Side-chain replacements in a minibinder against a Turicibacter DUF1659 protein

The target is a DUF1659 domain-containing protein from Turicibacter.

Target sequence: MQDIYDRKLSIYLTAGQDDEGKDIVKAKSFSNVRLDTTDEELSQFAEKYVALSSGTHTKSVVADYRML

Starting binder: MSEKEFRRIKRRFRRLVRKARRLLKKASKKDKAKIANYQAFIDAADLIERPFEPKNNIKTFLDAVGGKDPYFNPKKLKDLQ

Predicted complex (target, then binder):
């Protein structure tokens, strides 16, 4: 945790399917997430963002970029 | 972004949140969709100032509300303009 220099939240949504029946997926990303942010705070934000969106929430992902 | 641009964006954001709070207070209690939509917006807005570095993420959120995000549905907040 101490060497993380960036954190990004990505909210994945689907809106329909392609010709092969696969979900069409788009992501909305928010960078520069504070490192003291909890998973619950991020889940709550994603839930509210999804409530204002079209399509179906499939997942949310947190990416931490760590210094080696 | 510049500090001047950020101050302008933050003022617009806070003005929009105040309007949303007023619209929620005036909403008919029978209009459950409007209540849920504006409450979700207010909750998201309160959260974006706490867990995020605010400069870019406030602009990203405002752009979505303004119709620049293909999955964000601005019609759920139509009275915000």
């Amino acid at each position: 945790m101490q060497d993380i220099y960036d954190r990004k939240l990505s909210i994945y949504l689907t809106a329909g399917q392609d010709d092969e029946g696969k979900d069409i997926v788009k992501a909305k990303s928010f960078s520069n997430v504070r490192l003291d942010t909890t998973d619950e705070e991020l889940s709550q934000f994603a839930e509210k963002y999804v409530a204002l969106s079209s399509g179906t929430h499939t997942k949310s992902v947190v990416a931490d970029y760590r210094m080696l | 972004m510049s500090e001047k641009e950020f101050r302008r964006i933050k003022r617009r954001f806070r003005r929009l949140v105040r309007k949303a709070r007023r619209l929620l207070k005036k909403a008919s209690k029978k209009d459950k969709a409007k209540i849920a939509n504006y409450q979700a917006f207010i909750d998201a807005a309160d959260l974006i100032e706490r867990p995020f570095e605010p400069k870019n993420n406030i602009k990203t959120f405002l752009d979505a509300v303004g119709g620049k995000d293909p999955y964000f549905n601005p019609k759920k907040l139509k009275d915000l303009q």

All structures and binding effects here are computed rather than measured, so they may be mistaken.

Introducing F61G/K76Y is predicted to lower binding sharply relative to the starting binder, our first reference. There, binder Phe61 in helix 3 rests on target Tyr49, while binder Lys76 in helix 4 lies against target Leu52 and hydrogen-bonds to the backbone on either side of it. The mutant cannot be placed reliably on the target. Glycine removes a ring and may loosen the helix, but either replacement could be responsible.

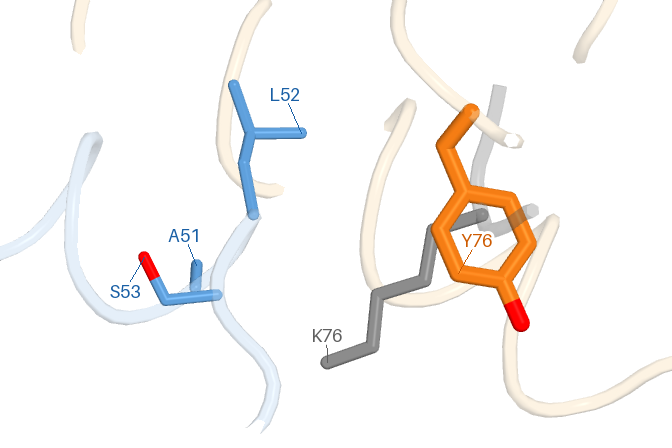
K76Y beside target Ala51, Leu52 and Ser53, with the old side chain gray, the new one orange and target residues blue. Each close-up shows one of several predicted models, with close polar atoms joined by dashes; the description keeps to bonds found in a majority of the models.

Judged against the reference, L47K/Y71T/K76M confers greatly diminished predicted binding. Binder Leu47 normally covers target Gln44 and Phe45, and binder Tyr71 lies against target Leu13, Ala15 and Lys26. No dependable complex emerges, so we can only infer that a charge beside Phe45, a missing ring or the loss of Lys76's hydrogen bonds is costly.

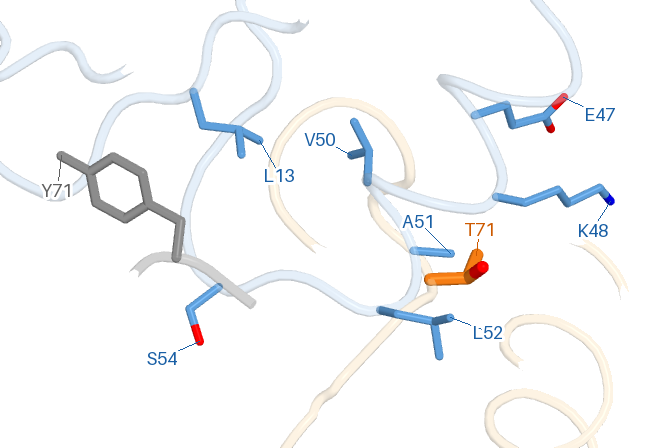
Y71T overlaid on the reference pose, near target Leu13, Leu52 and Ser54.

For P51S/F52L/Y71F, predicted affinity rises. At the end of binder helix 2, Ser51 keeps proline's backbone hydrogen bonds to target Arg34 and Thr37, and its hydroxyl adds one to target Glu41. Binder Leu52 meets target Phe30, Val33 and Phe45 as the ring did, and binder Phe71 keeps tyrosine's contacts while adding target Thr14. The credit cannot be divided here, and all three replacements enter the new reference.

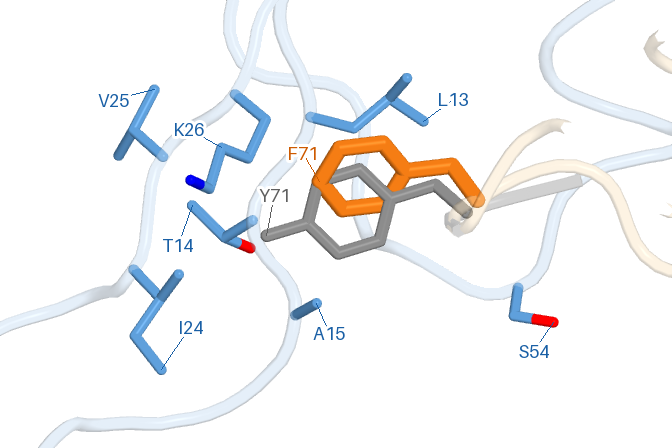
Y71F among target Leu13, Thr14, Ala15 and Lys26.

The reversion L52F is likely an improvement in modelled binding. The restored loop phenylalanine retains leucine's contacts with target Phe30, Val33 and Phe45 and also reaches target Leu42, suggesting that it fills this hydrophobic pocket better. The preceding gain therefore probably comes from P51S, Y71F or both. Phe52 is carried forward with them.

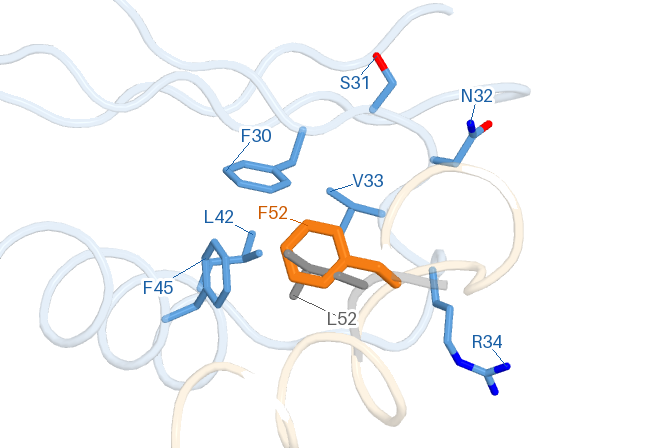
L52F with target Phe30, Val33, Leu42 and Phe45.

The F71H/P74V mutant is predicted to bind more tightly than the reference. Binder His71 gives up target Ala15 but stays against target Leu13 and Lys26, keeps the backbone bond to target Ser54, and adds a hydrogen bond to the Lys26 backbone, which a phenyl ring cannot offer. Binder position 74, in helix 4, makes no lasting contact as proline or valine, though an indirect effect is possible. Both replacements join the reference.

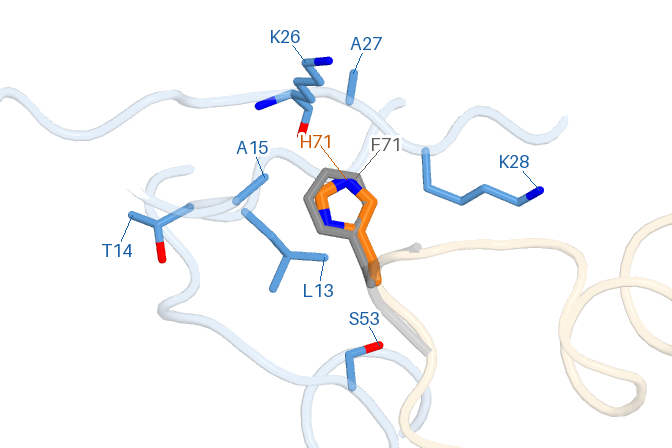
F71H near target Leu13, Ala15 and Lys26.

I48V/E53D yields a binder expected to grip the target less firmly. Binder Ile48 spans target Phe30 and Phe45, whereas the smaller valine reaches only Phe45. Binder Asp53 keeps the backbone bond to target Asn32 but loses glutamate's salt bridge to target Arg34. Both side chains seem too short, though their effects are not separated.

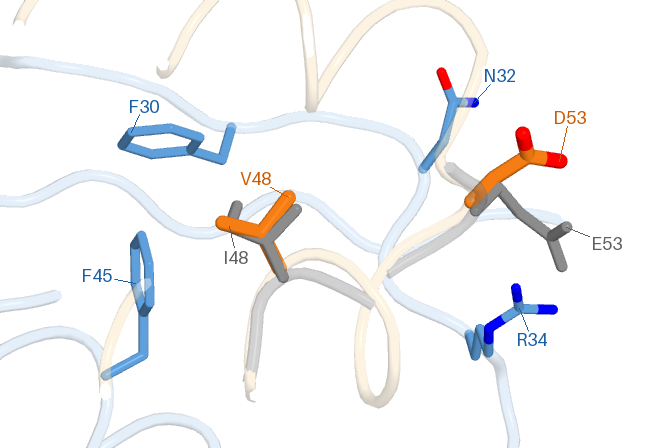
E53D and I48V with target Phe30, Asn32, Arg34 and Phe45.

Introducing E53L alone is predicted to lower binding. Leucine still lies along target Asn32 and Arg34 and preserves the backbone bond, but the salt bridge disappears. This suggests that binder Glu53 contributes through its charge as well as its bulk.

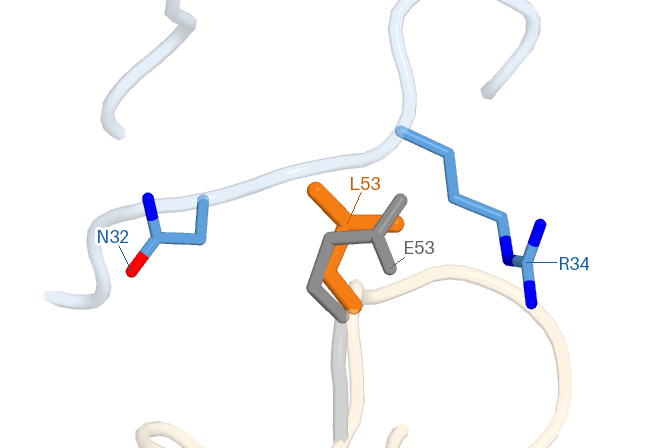
E53L beside target Asn32 and Arg34.

Against the reference, H71Y/F72R confers diminished binding in the prediction. Binder Tyr71 meets only target Ala15, without histidine's hydrogen bonds. Binder Phe72 covers target Tyr49 and Leu52, while arginine merely grazes target Ser54. Since Tyr71 sits well in the starting binder, losing the neighbouring ring may be what unsettles this loop, where binder Asp69 also loses its contacts.

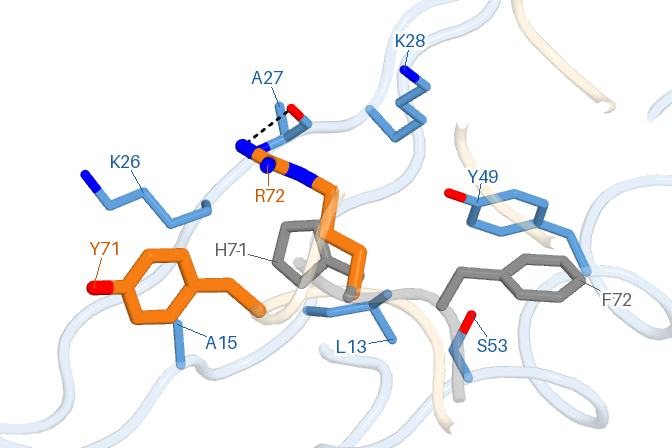
H71Y and F72R near target Leu13, Ala15, Lys26 and Tyr49.

For F41I/I48V/E53Y, computed affinity falls steeply. Binder Ile41 makes fuller contact with target Leu52 than phenylalanine does, but binder Val48 again misses target Phe30. Binder Tyr53 spreads over target Asn32, Val33 and Arg34 with no salt bridge. The added packing apparently fails to make up for those losses.

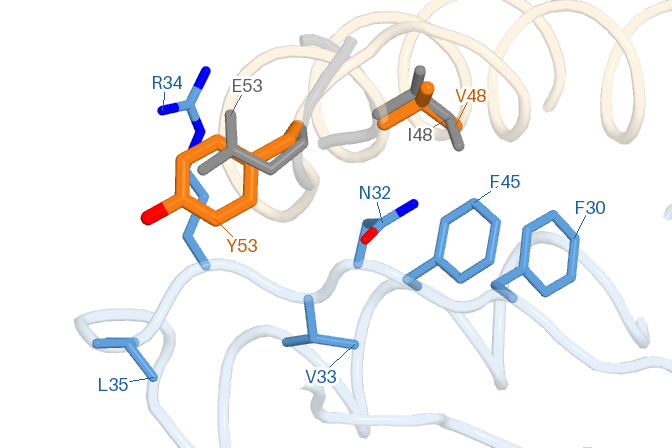
E53Y and I48V with target Phe30, Asn32, Val33, Arg34 and Phe45.

I48V/E49A is likely a setback for modelled binding. Binder Glu49 only brushes target Arg34, and alanine has no lasting contact. Valine's lost reach to target Phe30 is the more visible explanation, although removing a negative charge near Arg34 could matter too.

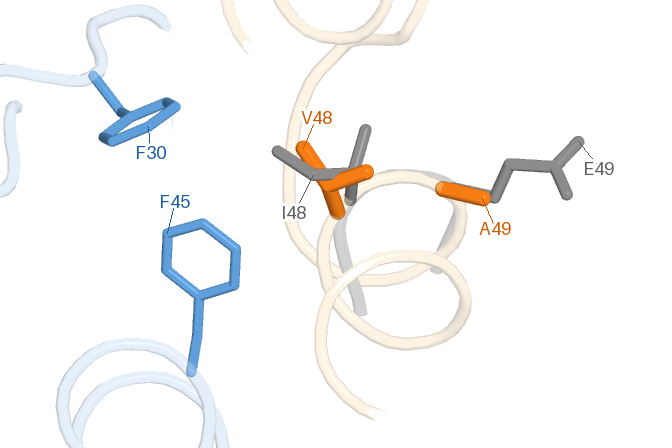
I48V and E49A with target Phe30 and Phe45.

The F52W/K76L mutant is predicted to bind far less tightly than the reference. Tryptophan keeps phenylalanine's pocket partners, adds target Leu9 and Asn32, and hydrogen-bonds to the target backbone at Phe30 and Ser31. However, binder positions 50 and 52 lose their backbone bonds to target Arg34, and binder Leu76 loses lysine's bond to target Ala51 and scarcely meets target Leu52. An oversized ring, a loosened helix 4 or both may outweigh the new contacts.

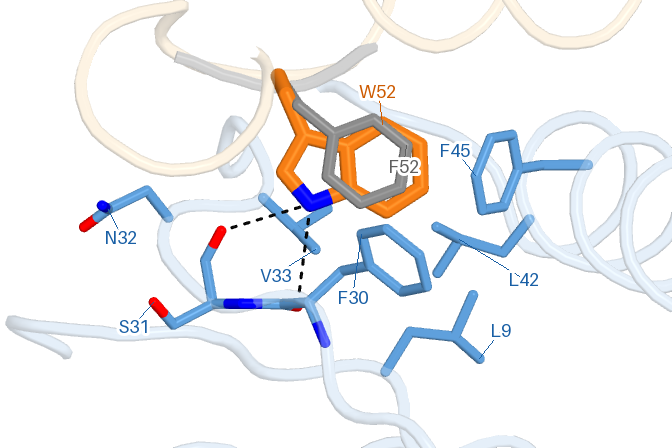
F52W among target Leu9, Phe30, Val33, Leu42 and Phe45.

D69W/K76Y yields a binder with a weaker predicted grip. Binder Asp69 touches target Lys28 and hydrogen-bonds to target Tyr49, while tryptophan lies along target Lys26, Ala27 and Lys28 without that bond. Binder Tyr76 holds neither of lysine's partners, and binder His71 loses its bond to Lys26. Broader surface contact seems a poor trade for these polar links.

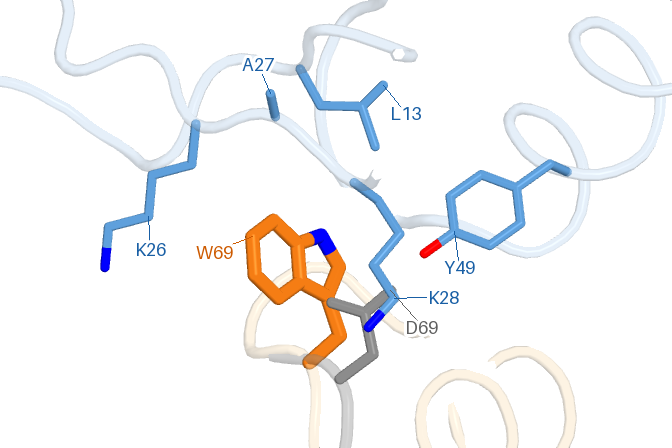
D69W near target Lys26, Ala27, Lys28 and Tyr49.

Introducing A44G/F52Y/N73F is expected to lower binding drastically. In the reference, binder Ala44 sits on target Phe45, and binder Asn73 touches target Ser53 and pairs its backbone with target Leu52. The mutant has no trustworthy binding geometry. Glycine may destabilize helix 2, and tyrosine may bring an unpaired hydroxyl into the pocket, but neither idea is tested separately.

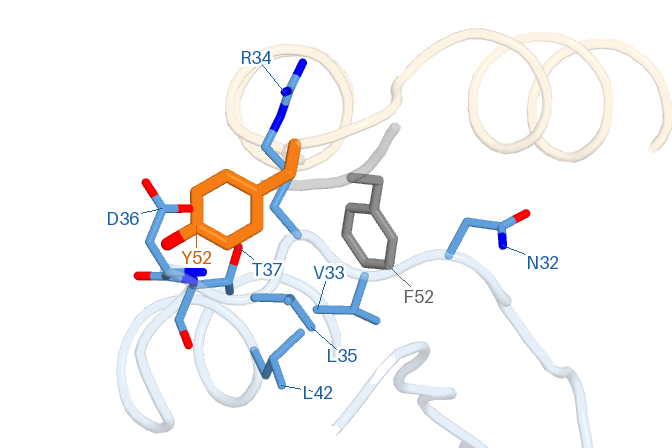
F52Y overlaid on the reference pose, near target Val33, Arg34 and Leu42.

Compared with the reference, A40K/S51N/L77D confers much weaker predicted binding. Binder Lys40 keeps alanine's contact with target Leu52 but trades target Lys48 for Ala51. Binder Asn51 adds hydrogen bonds to target Thr37 and Glu41. Binder Asp77, however, abandons leucine's contact with target Leu52, and placing two charges around that nonpolar side chain plausibly costs more than the new bonds return.

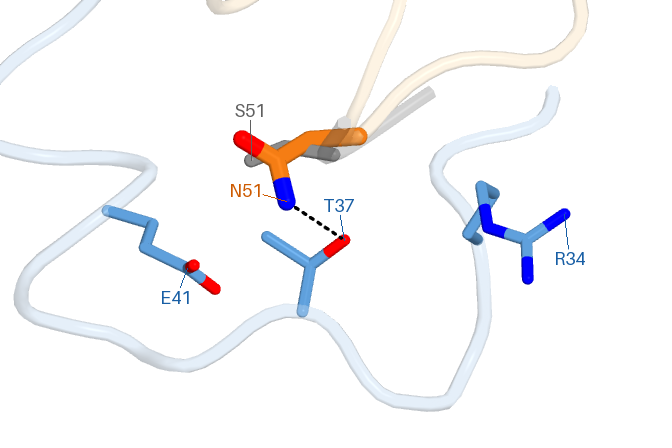
S51N with target Arg34, Thr37 and Glu41.

For F52L/L77M, modelled affinity falls a long way. Binder Leu52 again stops short of target Leu42, consistent with the earlier preference for phenylalanine. Binder Met77 still touches target Leu52 as leucine does, so the contacts do not fully explain the size of the drop.

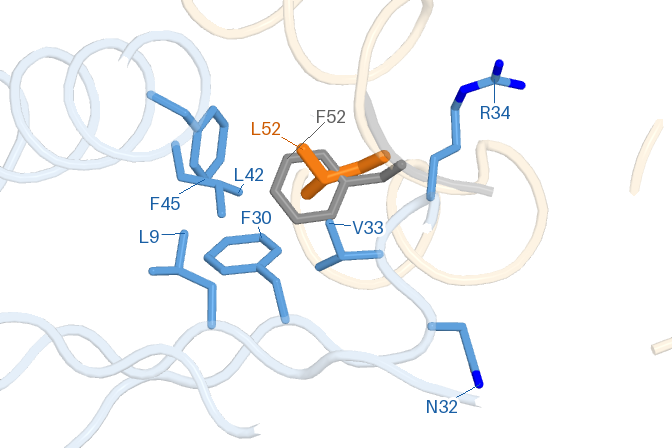
F52L among target Phe30, Val33, Leu42 and Phe45.

L47F/I48A/F52E is predicted to be a major setback. In the reference, all three binder side chains surround target Phe45, and the mutant finds no convincing position on the target. Reshaping this cluster while putting a carboxylate into the hydrophobic pocket probably undermines the core of the interface.

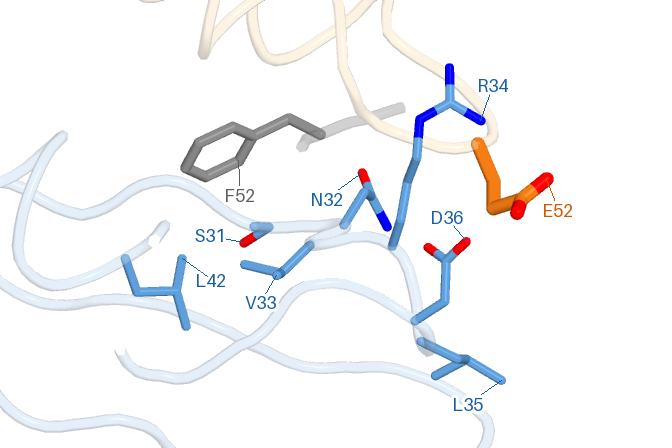
F52E overlaid on the reference pose, near target Val33, Arg34 and Leu42.

The best design overall is the reference established by F71H/P74V. It carries P51S/Y71H/P74V relative to the start and is predicted to bind far better.

Final binder: MSEKEFRRIKRRFRRLVRKARRLLKKASKKDKAKIANYQAFIDAADLIERSFEPKNNIKTFLDAVGGKDPHFNVKKLKDLQ

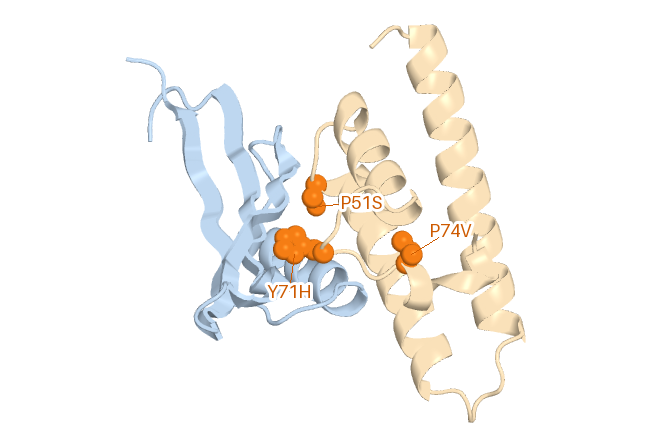
The final complex, with the target pale blue, the binder pale orange and the side chains from P51S/Y71H/P74V as orange spheres.

The predictions favor a binder that fits two hydrophobic areas closely. At the first, binder Phe52 fills the pocket of target Phe30, Val33, Leu42 and Phe45, supported by a small Ala44 and aliphatic Leu47 and Ile48 on binder helix 2. At the second, binder Phe61, Phe72 and Leu77 cover target Tyr49 and Leu52. Around these areas, the favored binder residues are polar: Ser51 beside target Thr37, Glu53 paired with target Arg34, Asp69 bonded to target Tyr49, and His71 and Lys76 bonded to the target backbone.

Only the preferences for Phe52 and Glu53 over leucine rest on single replacements, so the others are less certain. The predictions argue against charges in the hydrophobic areas, glycine in the contacting helices, shortening binder Ile48, and giving up a salt bridge or hydrogen bond for a bulkier side chain that simply touches more of the target.